# Editing a minibinder against a Methanocorpusculaceae protein adenylyltransferase

The target was a protein adenylyltransferase from Methanocorpusculaceae, possibly a single domain of the full protein.

Target sequence: MSIRQTVLETLEHEYPYLQERFGLVQLRLFGSVSRGEDSEESDIDLLYIFKPEYETYQNLFALHEYLTELFGRKVDLVSEEWSGERFLSVVLQDAVTCSAGGMA

The site spanned a helical face (Tyr57 to Glu65), a strand and its neighbouring loops (around Asp76 and Trp82), and a second helical stretch (Glu85 to Val91). The binder, 81 residues long, met it with its first two helices and the loop between them.

Starting binder: RREEREEREFRFFQDLFDSARKRWRRMRRLGVGDEEDREYFLKRLRFLLKELRKFMKDSGRRSRKAEKLEERIEELIVEVQ

Modelled complex:
Amino acid sequence: MSIRQTVLETLEHEYPYLQERFGLVQLRLFGSVSRGEDSEESDIDLLYIFKPEYETYQNLFALHEYLTELFGRKVDLVSEEWSGERFLSVVLQDAVTCSAGGMA
Amino acid sequence: RREEREEREFRFFQDLFDSARKRWRRMRRLGVGDEEDREYFLKRLRFLLKELRKFMKDSGRRSRKAEKLEERIEELIVEVQ
């Protein structure tokens, strides 16, 4: 059974904290989990954008540790700002943006 | 402990590399990979390589595993170019 709904609900609940602590401008779920095609071995694929002052290796490491602990499985963090337009156009077709109303 | 933190940090580098390999495979499968896409991806790989080298220098760690990871990143950069 896919973990898609659980991941989305968790991200929605956590997103205000993630924004404040890690300086996230945007966080989106993509990949097999976003499509409901995940297996037990699937990573949780996330696209991120940080506020400029939070764009550091240390912040990325901290975010990665937090999310890995939160989900209990491997998290694959991909920079949206360091991605090409064609790559983004394809993966964003199935991506789900963390929004919870208050996030938009 | 410092040793445990360094181990977690090294695993993070391994995860970043695995992510990069996965992304490269995805780009190839999707038929995306024009010059702009590759340029952004190369910038990401070079960032990873720079940070790994800094980690190795700062930690005093030149383990076989770290050197192997460095080589794998360099090889992927060549492949993408």
């Amino acid at each position: 059974m896919s973990i898609r709904q659980t991941v989305l609900e968790t991200l929605e609940h956590e997103y205000p904290y993630l924004q404040e602590r890690f300086g996230l401008v945007q966080l989106r779920l993509f990949g097999s989990v976003s499509r409901g095609e995940d297996s037990e071995e699937s990573d949780i694929d996330l696209l991120y954008i940080f506020k400029p002052e939070y764009e550091t290796y240390q912040n990325l490491f901290a975010l990665h540790e937090y999310l890995t602990e939160l989900f209990g499985r491997k998290v694959d963090l991909v920079s949206e700002e360091w991605s090409g337009e064609r790559f983004l156009s394809v993966v964003l077709q199935d991506a789900v943006t963390c929004s919870a109303g208050g996030m938009a | 402990r410092r040793e445990e933190r360094e181990e977690r940090e090294f695993r993070f580098f391994q995860d970043l590399f695995d992510s990069a390999r996965k992304r490269w495979r995805r780009m190839r499968r999707l038929g995306v990979g024009d010059e702009e896409d590759r340029e952004y991806f190369l910038k990401r790989l070079r960032f990873l390589l720079k940070e790994l080298r800094k980690f190795m220098k700062d930690s005093g760690r030149r383990s076989r595993k770290a050197e192997k990871l460095e080589e794998r990143i360099e090889e992927l950069i060549v492949e993408v170019q």

All structures and binding effects here were computed, not measured, and could be mistaken. Each mutant was made from and compared with the parent sequence, meaning the best design up to that point.

## Lysine in place of Tyr40

Lysine in place of Tyr40 probably improved predicted binding. On the binder's second helix, the tyrosine had rested against the target's Trp82, Ser83 and Gly84, and lysine kept only the first two. Elsewhere, binder Asp37 gained a hydrogen bond to the target's Gly84 backbone, and binder Arg5 one to the target's Gln58. The slimmer, flexible side chain may have let its neighbours settle against the target loop. The edit was kept.

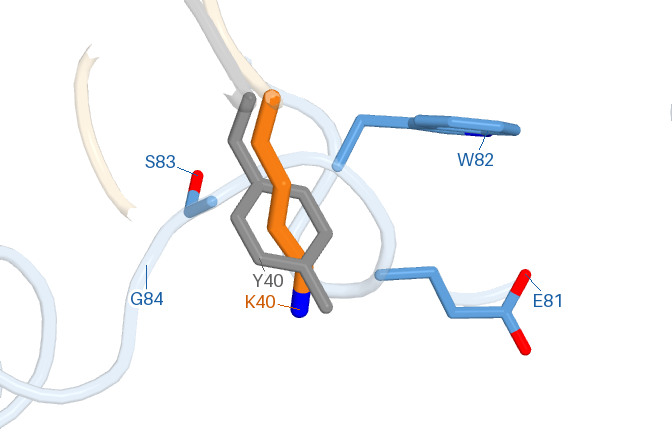
Lysine (orange) in place of Tyr40 (gray), with the target's Glu81, Trp82, Ser83 and Gly84 in blue. Dashes in these pictures mark polar contacts in a single prediction; the text counts only contacts that most of the models share.

## Histidine in place of Glu51

With histidine in place of Glu51, predicted binding tentatively improved. Both side chains, further along the second helix, lay against the target's Tyr57, so the contacts did not explain the gain. Removing a negative charge beside an aromatic ring may have helped. This mutant became the parent sequence.

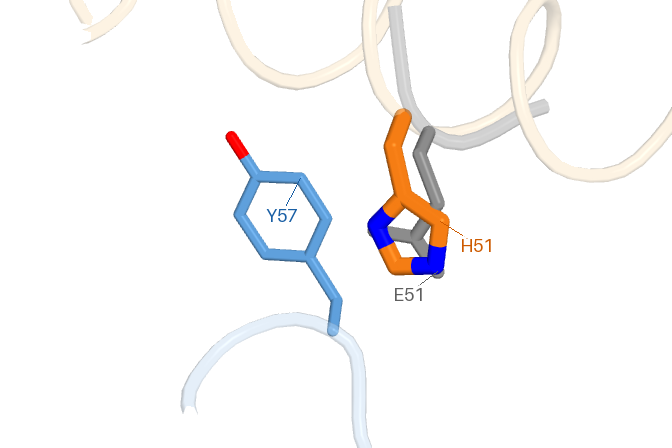
Histidine in place of Glu51, beside the target's Tyr57.

## Phenylalanine in place of Lys43

For the mutant with phenylalanine in place of Lys43, modelled binding probably stayed unchanged. Either second-helix residue touched the target's Trp82, suggesting that lysine's hydrocarbon stem served as well as a ring. Binder Arg23 and Arg26 picked up contacts, while binder Ser19 lost its hydrogen bond to the target's Asp76. Lys43 stayed.

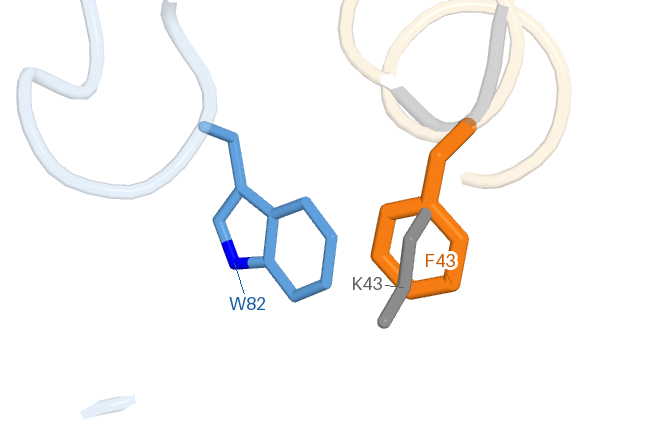
Phenylalanine in place of Lys43, beside the target's Trp82.

## Aspartate, lysine, glutamate and tryptophan at 9, 13, 37 and 47

Aspartate in place of Glu9, lysine in place of Phe13, glutamate in place of Asp37 and tryptophan in place of Phe47 together probably improved predicted binding. On the first helix, Asp9 preserved the hydrogen bond to the target's Tyr57 and the packing against Tyr57 and Phe61. Lys13 still lay against Tyr57 and added a hydrogen bond to it, while Trp47 met the same ring from the second helix.

The longer Glu37 hydrogen-bonded to the target backbone at Phe87 as well as Gly84. Binder Arg26 and Asp34 gained salt bridges to the target's Asp45 and Arg86, respectively. The added polar contacts could explain the gain, but no single edit could be credited. All four were carried forward.

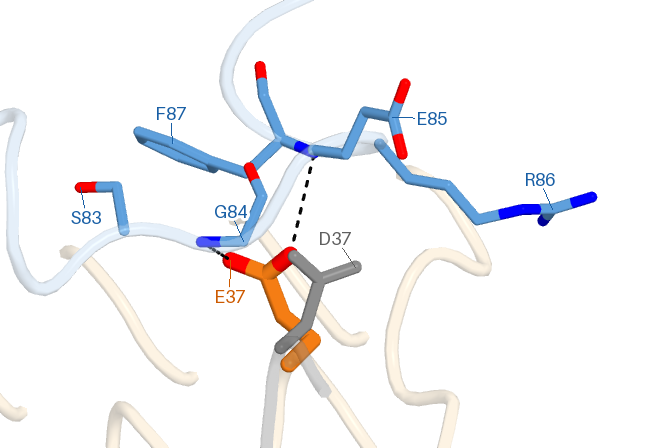
Glutamate in place of Asp37, with the target's Ser83 through Phe87.

## Phenylalanine in place of Arg5

After phenylalanine was put in place of Arg5, computed binding appeared unchanged. Near the start of the first helix, arginine had only grazed the target's Phe61. The new ring sat against it, but binder Asp9 lost its packing against the target's Tyr57, perhaps offsetting any benefit. Arg5 was retained.

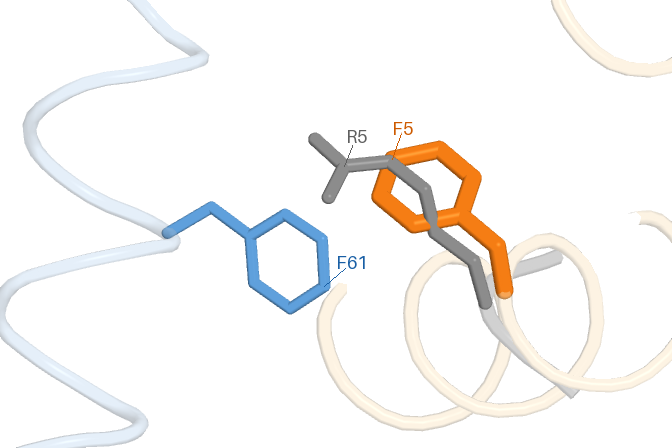
Phenylalanine in place of Arg5, beside the target's Phe61.

## Arginine at 12 and 19, glutamine at 26 and asparagine at 36

With arginine in place of both Phe12 and Ser19, glutamine in place of Arg26 and asparagine in place of Glu36, predicted binding probably deteriorated sharply. The mutant could not be placed reliably on the target, so its contacts were unknown.

In the parent sequence, Phe12 had nestled among the target's Tyr57, Leu60, Phe61 and His64. Ser19 had hydrogen-bonded to the target's Asp76, Arg26 had engaged its Asp45 and Phe87, and Glu36 had made no lasting contact. Putting a charge into the largely hydrophobic patch around position 12 was a plausible cause, though not an isolated one. The edits were discarded.

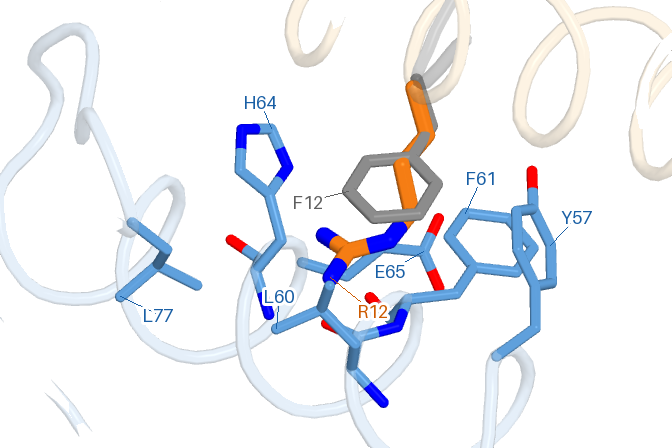
Arginine in place of Phe12, with the mutant laid onto the parent sequence's pose near the target's Tyr57, Leu60, Phe61 and His64.

## Aspartate in place of Ser19

Aspartate in place of Ser19 probably made no difference to predicted binding. This first-helix position traded its hydrogen bond to the target's Asp76 for a salt bridge to Lys74, while bringing negative charge close to the target's Asp43 and Asp76. Binder Asp18 and Lys22 also lost salt bridges, so gains and losses may have cancelled. Ser19 stayed.

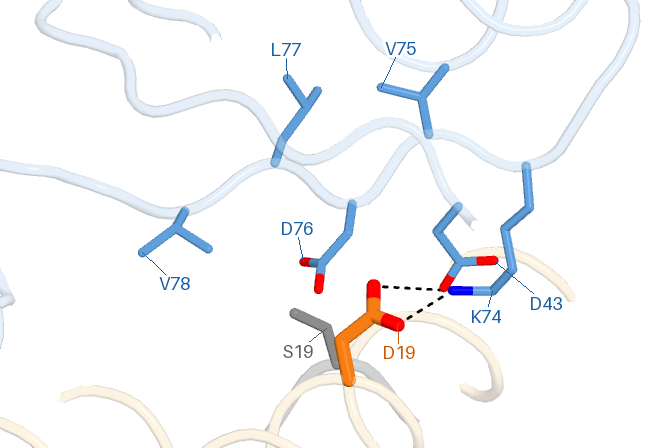
Aspartate in place of Ser19, near the target's Asp43, Lys74 and Asp76.

## Leucine in place of Val32

With leucine in place of Val32, modelled binding seemed unchanged. From the binder's connecting loop, both residues leaned on the target's Arg86 and Phe87, so the extra bulk found no new partner. Binder Glu37 and Lys40 rearranged their contacts with the target backbone. The edit was not adopted.

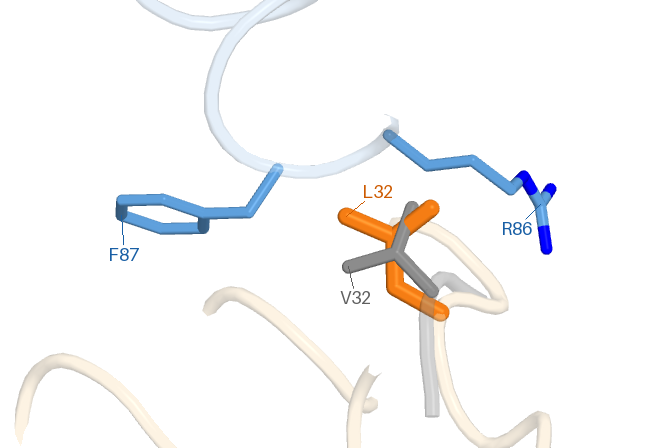
Leucine in place of Val32, beside the target's Arg86 and Phe87.

## Asparagine, valine and tryptophan at 8, 26 and 44

For the mutant with asparagine in place of Arg8, valine in place of Arg26 and tryptophan in place of Arg44, predicted binding probably held steady. The new residues kept their respective packing against the target's Phe61, Phe87 and Trp82. Gone were the arginines' salt bridges to the target's Glu65 and Asp45 and the hydrogen bond to its Tyr48. Those polar links may have contributed little, although compensation among the edits was possible. None was kept.

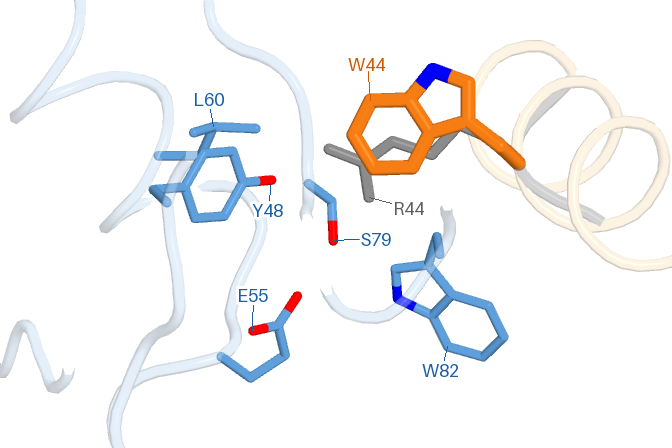
Tryptophan in place of Arg44, with target residues including Tyr48 and Trp82.

## Isoleucine in place of Arg5

Isoleucine in place of Arg5 probably had no effect on computed binding. Like arginine, it only brushed the target's Phe61. With charged, aromatic and aliphatic side chains faring alike, the position appeared peripheral. The parent sequence stood.

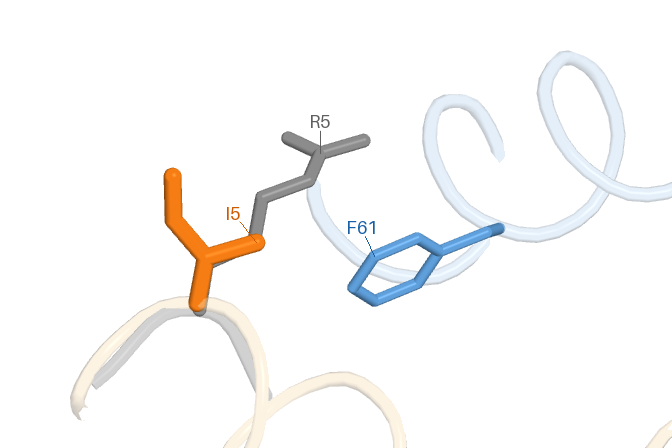
Isoleucine in place of Arg5, near the target's Phe61.

## Glutamate in place of Asp18

After glutamate was put in place of Asp18, predicted binding was tentatively unchanged. On the first helix, aspartate had formed a salt bridge with the target's Lys74, whereas the longer glutamate found no stable partner. That bridge therefore looked dispensable. Asp18 remained.

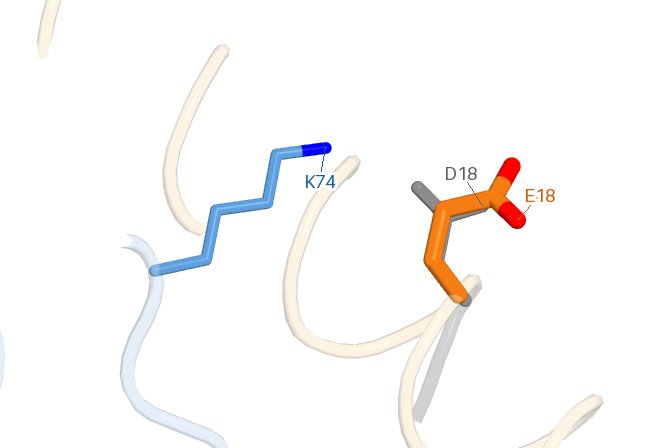
Glutamate in place of Asp18, near the target's Lys74.

## Arginine in place of Ser19

For the mutant with arginine in place of Ser19, modelled binding probably stayed the same. Arginine gave up the hydrogen bond to the target's Asp76 and formed a salt bridge with Asp43, but came close to the positive Lys74. Binder Lys22 lost its own bridge to Asp43. This mixed-charge patch seemed to offer either charge both a partner and a repulsion. The edit alone did not reproduce the earlier large drop, and it was not kept.

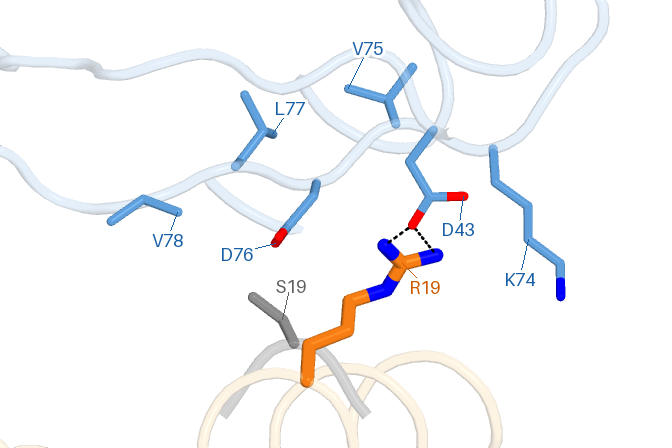
Arginine in place of Ser19, near the target's Asp43, Lys74 and Asp76.

## Proline at 32 and glutamine at 44 and 51

Proline in place of Val32, with glutamine in place of both Arg44 and His51, probably improved predicted binding. Pro32 left the target's Phe87 and only skimmed Arg86. Gln44 stayed against the target's Trp82 and exchanged a hydrogen bond to Tyr48 for one to the Trp82 backbone. Gln51 remained against the target's Tyr57, uncharged as histidine had probably been.

The binder backbone gained hydrogen bonds from Asp9 to the target's Tyr57 and from Met27 to its Arg86, while binder Asp18 and Lys22 lost salt bridges. Proline may have stiffened the loop favorably, but the edits were not separated. All three entered the parent sequence.

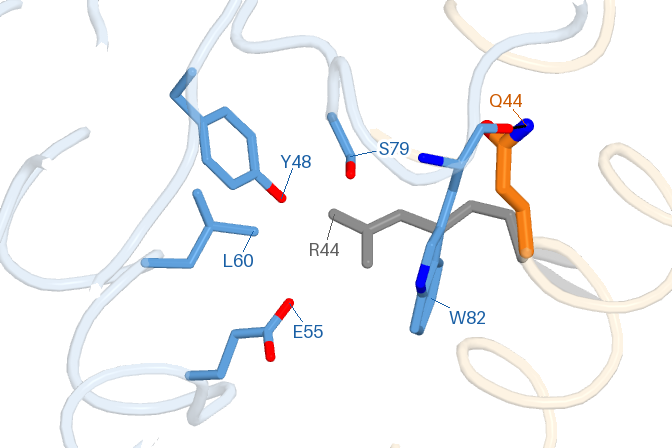
Glutamine in place of Arg44, with target residues including Tyr48 and Trp82.

## Tyrosine in place of Phe12

With tyrosine in place of Phe12, computed binding appeared unchanged. The ring still sat among the target's Tyr57, Leu60, Phe61 and His64, and the added hydroxyl gained no hydrogen bond. Phe12 was retained.

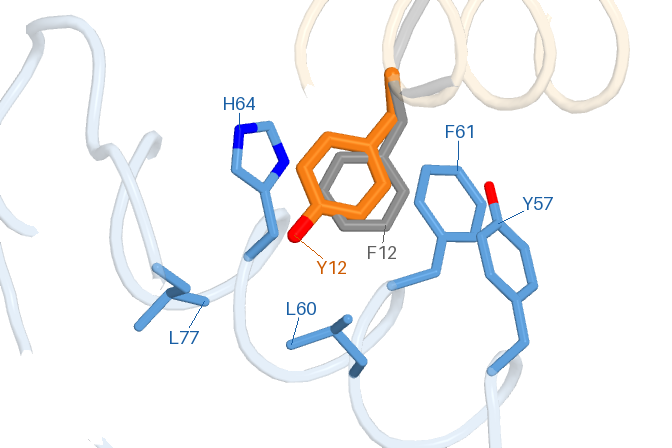
Tyrosine in place of Phe12, among the target's Tyr57, Leu60, Phe61 and His64.

## Glutamate in place of Asp15

For the mutant with glutamate in place of Asp15, predicted binding probably persisted unchanged. The longer first-helix side chain abandoned a salt bridge with the target's Lys74 for a hydrogen bond to its His64, apparently an even trade. Asp15 stayed.

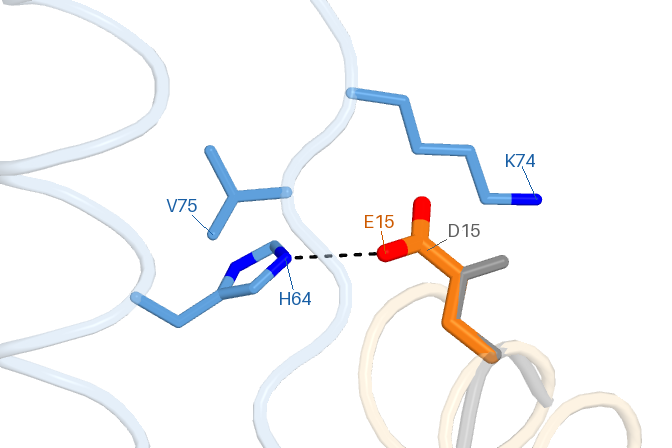
Glutamate in place of Asp15, near the target's His64 and Lys74.

## Tryptophan, phenylalanine, glutamine and arginine at 12, 23, 36 and 37

Tryptophan in place of Phe12, phenylalanine in place of Arg23, glutamine in place of Glu36 and arginine in place of Glu37 probably impaired predicted binding severely. No trustworthy arrangement of the complex emerged.

In the parent sequence, Arg23 had lain against the target's Val78 and Phe87, Glu36 had hydrogen-bonded to its Glu85 backbone, and Glu37 had formed a salt bridge with its Arg86. Tryptophan may have been too bulky for the patch Phe12 occupied, and Arg37 may have repelled Arg86, but neither was tested alone. The edits were discarded.

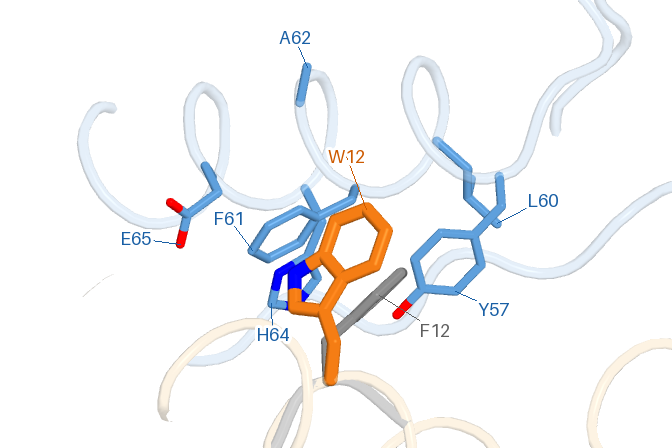
Tryptophan in place of Phe12, with the mutant laid onto the parent sequence's pose near the target's Tyr57, Leu60, Phe61 and His64.

## Glutamine in place of Asp9

After glutamine was put in place of Asp9, modelled binding was tentatively unchanged. It kept the hydrogen bonds to the target's Tyr57 and the contact with Phe61, and added a hydrogen bond to Gln58, but lost the packing against Tyr57. A negative charge seemed unnecessary here. Asp9 was retained.

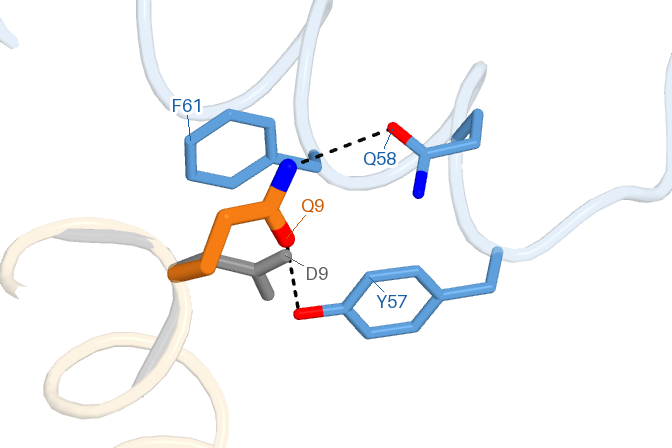
Glutamine in place of Asp9, with the target's Tyr57, Gln58 and Phe61.

## The best design and what the target favored

The best design carried Asp9, Lys13, Pro32, Glu37, Lys40, Gln44, Trp47 and Gln51. It was predicted to bind far better than the starting binder, with a confidently modelled interface.

Final binder: RREEREERDFRFKQDLFDSARKRWRRMRRLGPGDEEEREKFLKQLRWLLKQLRKFMKDSGRRSRKAEKLEERIEELIVEVQ

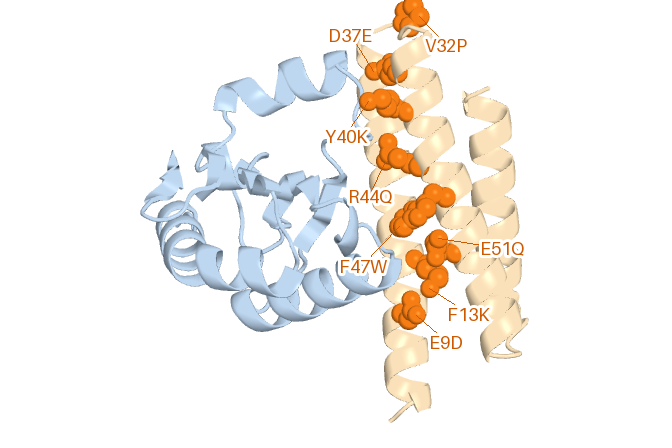
The final complex, with the target pale blue, the binder pale orange and side chains that differ from the start as orange spheres.

At the target's helical face, the predictions favored phenylalanine or tyrosine at binder position 12. Around the target's Tyr57, they favored hydrogen-bonding side chains at binder positions 9 and 13, an aromatic at 47, and histidine or glutamine over glutamate at 51.

Along the target's Trp82 loop, they favored lysine over tyrosine at binder position 40, accompanied by Gln44 and Glu37, which could reach the target backbone or, for Glu37, pair with Arg86. Binder Arg23 and Met27 covered the target's Phe87. Apart from Lys40 and the interim His51, the new residues were supported only in combination.

The predictions gave no reward for extra hydrophobic bulk at binder positions 5, 32 or 43, or for reworking charge pairs at 15, 18 and 19. They argued for caution with arginine or tryptophan at 12 and charge reversal at 37, each of which appeared only in a multiple mutant with a large predicted loss of binding.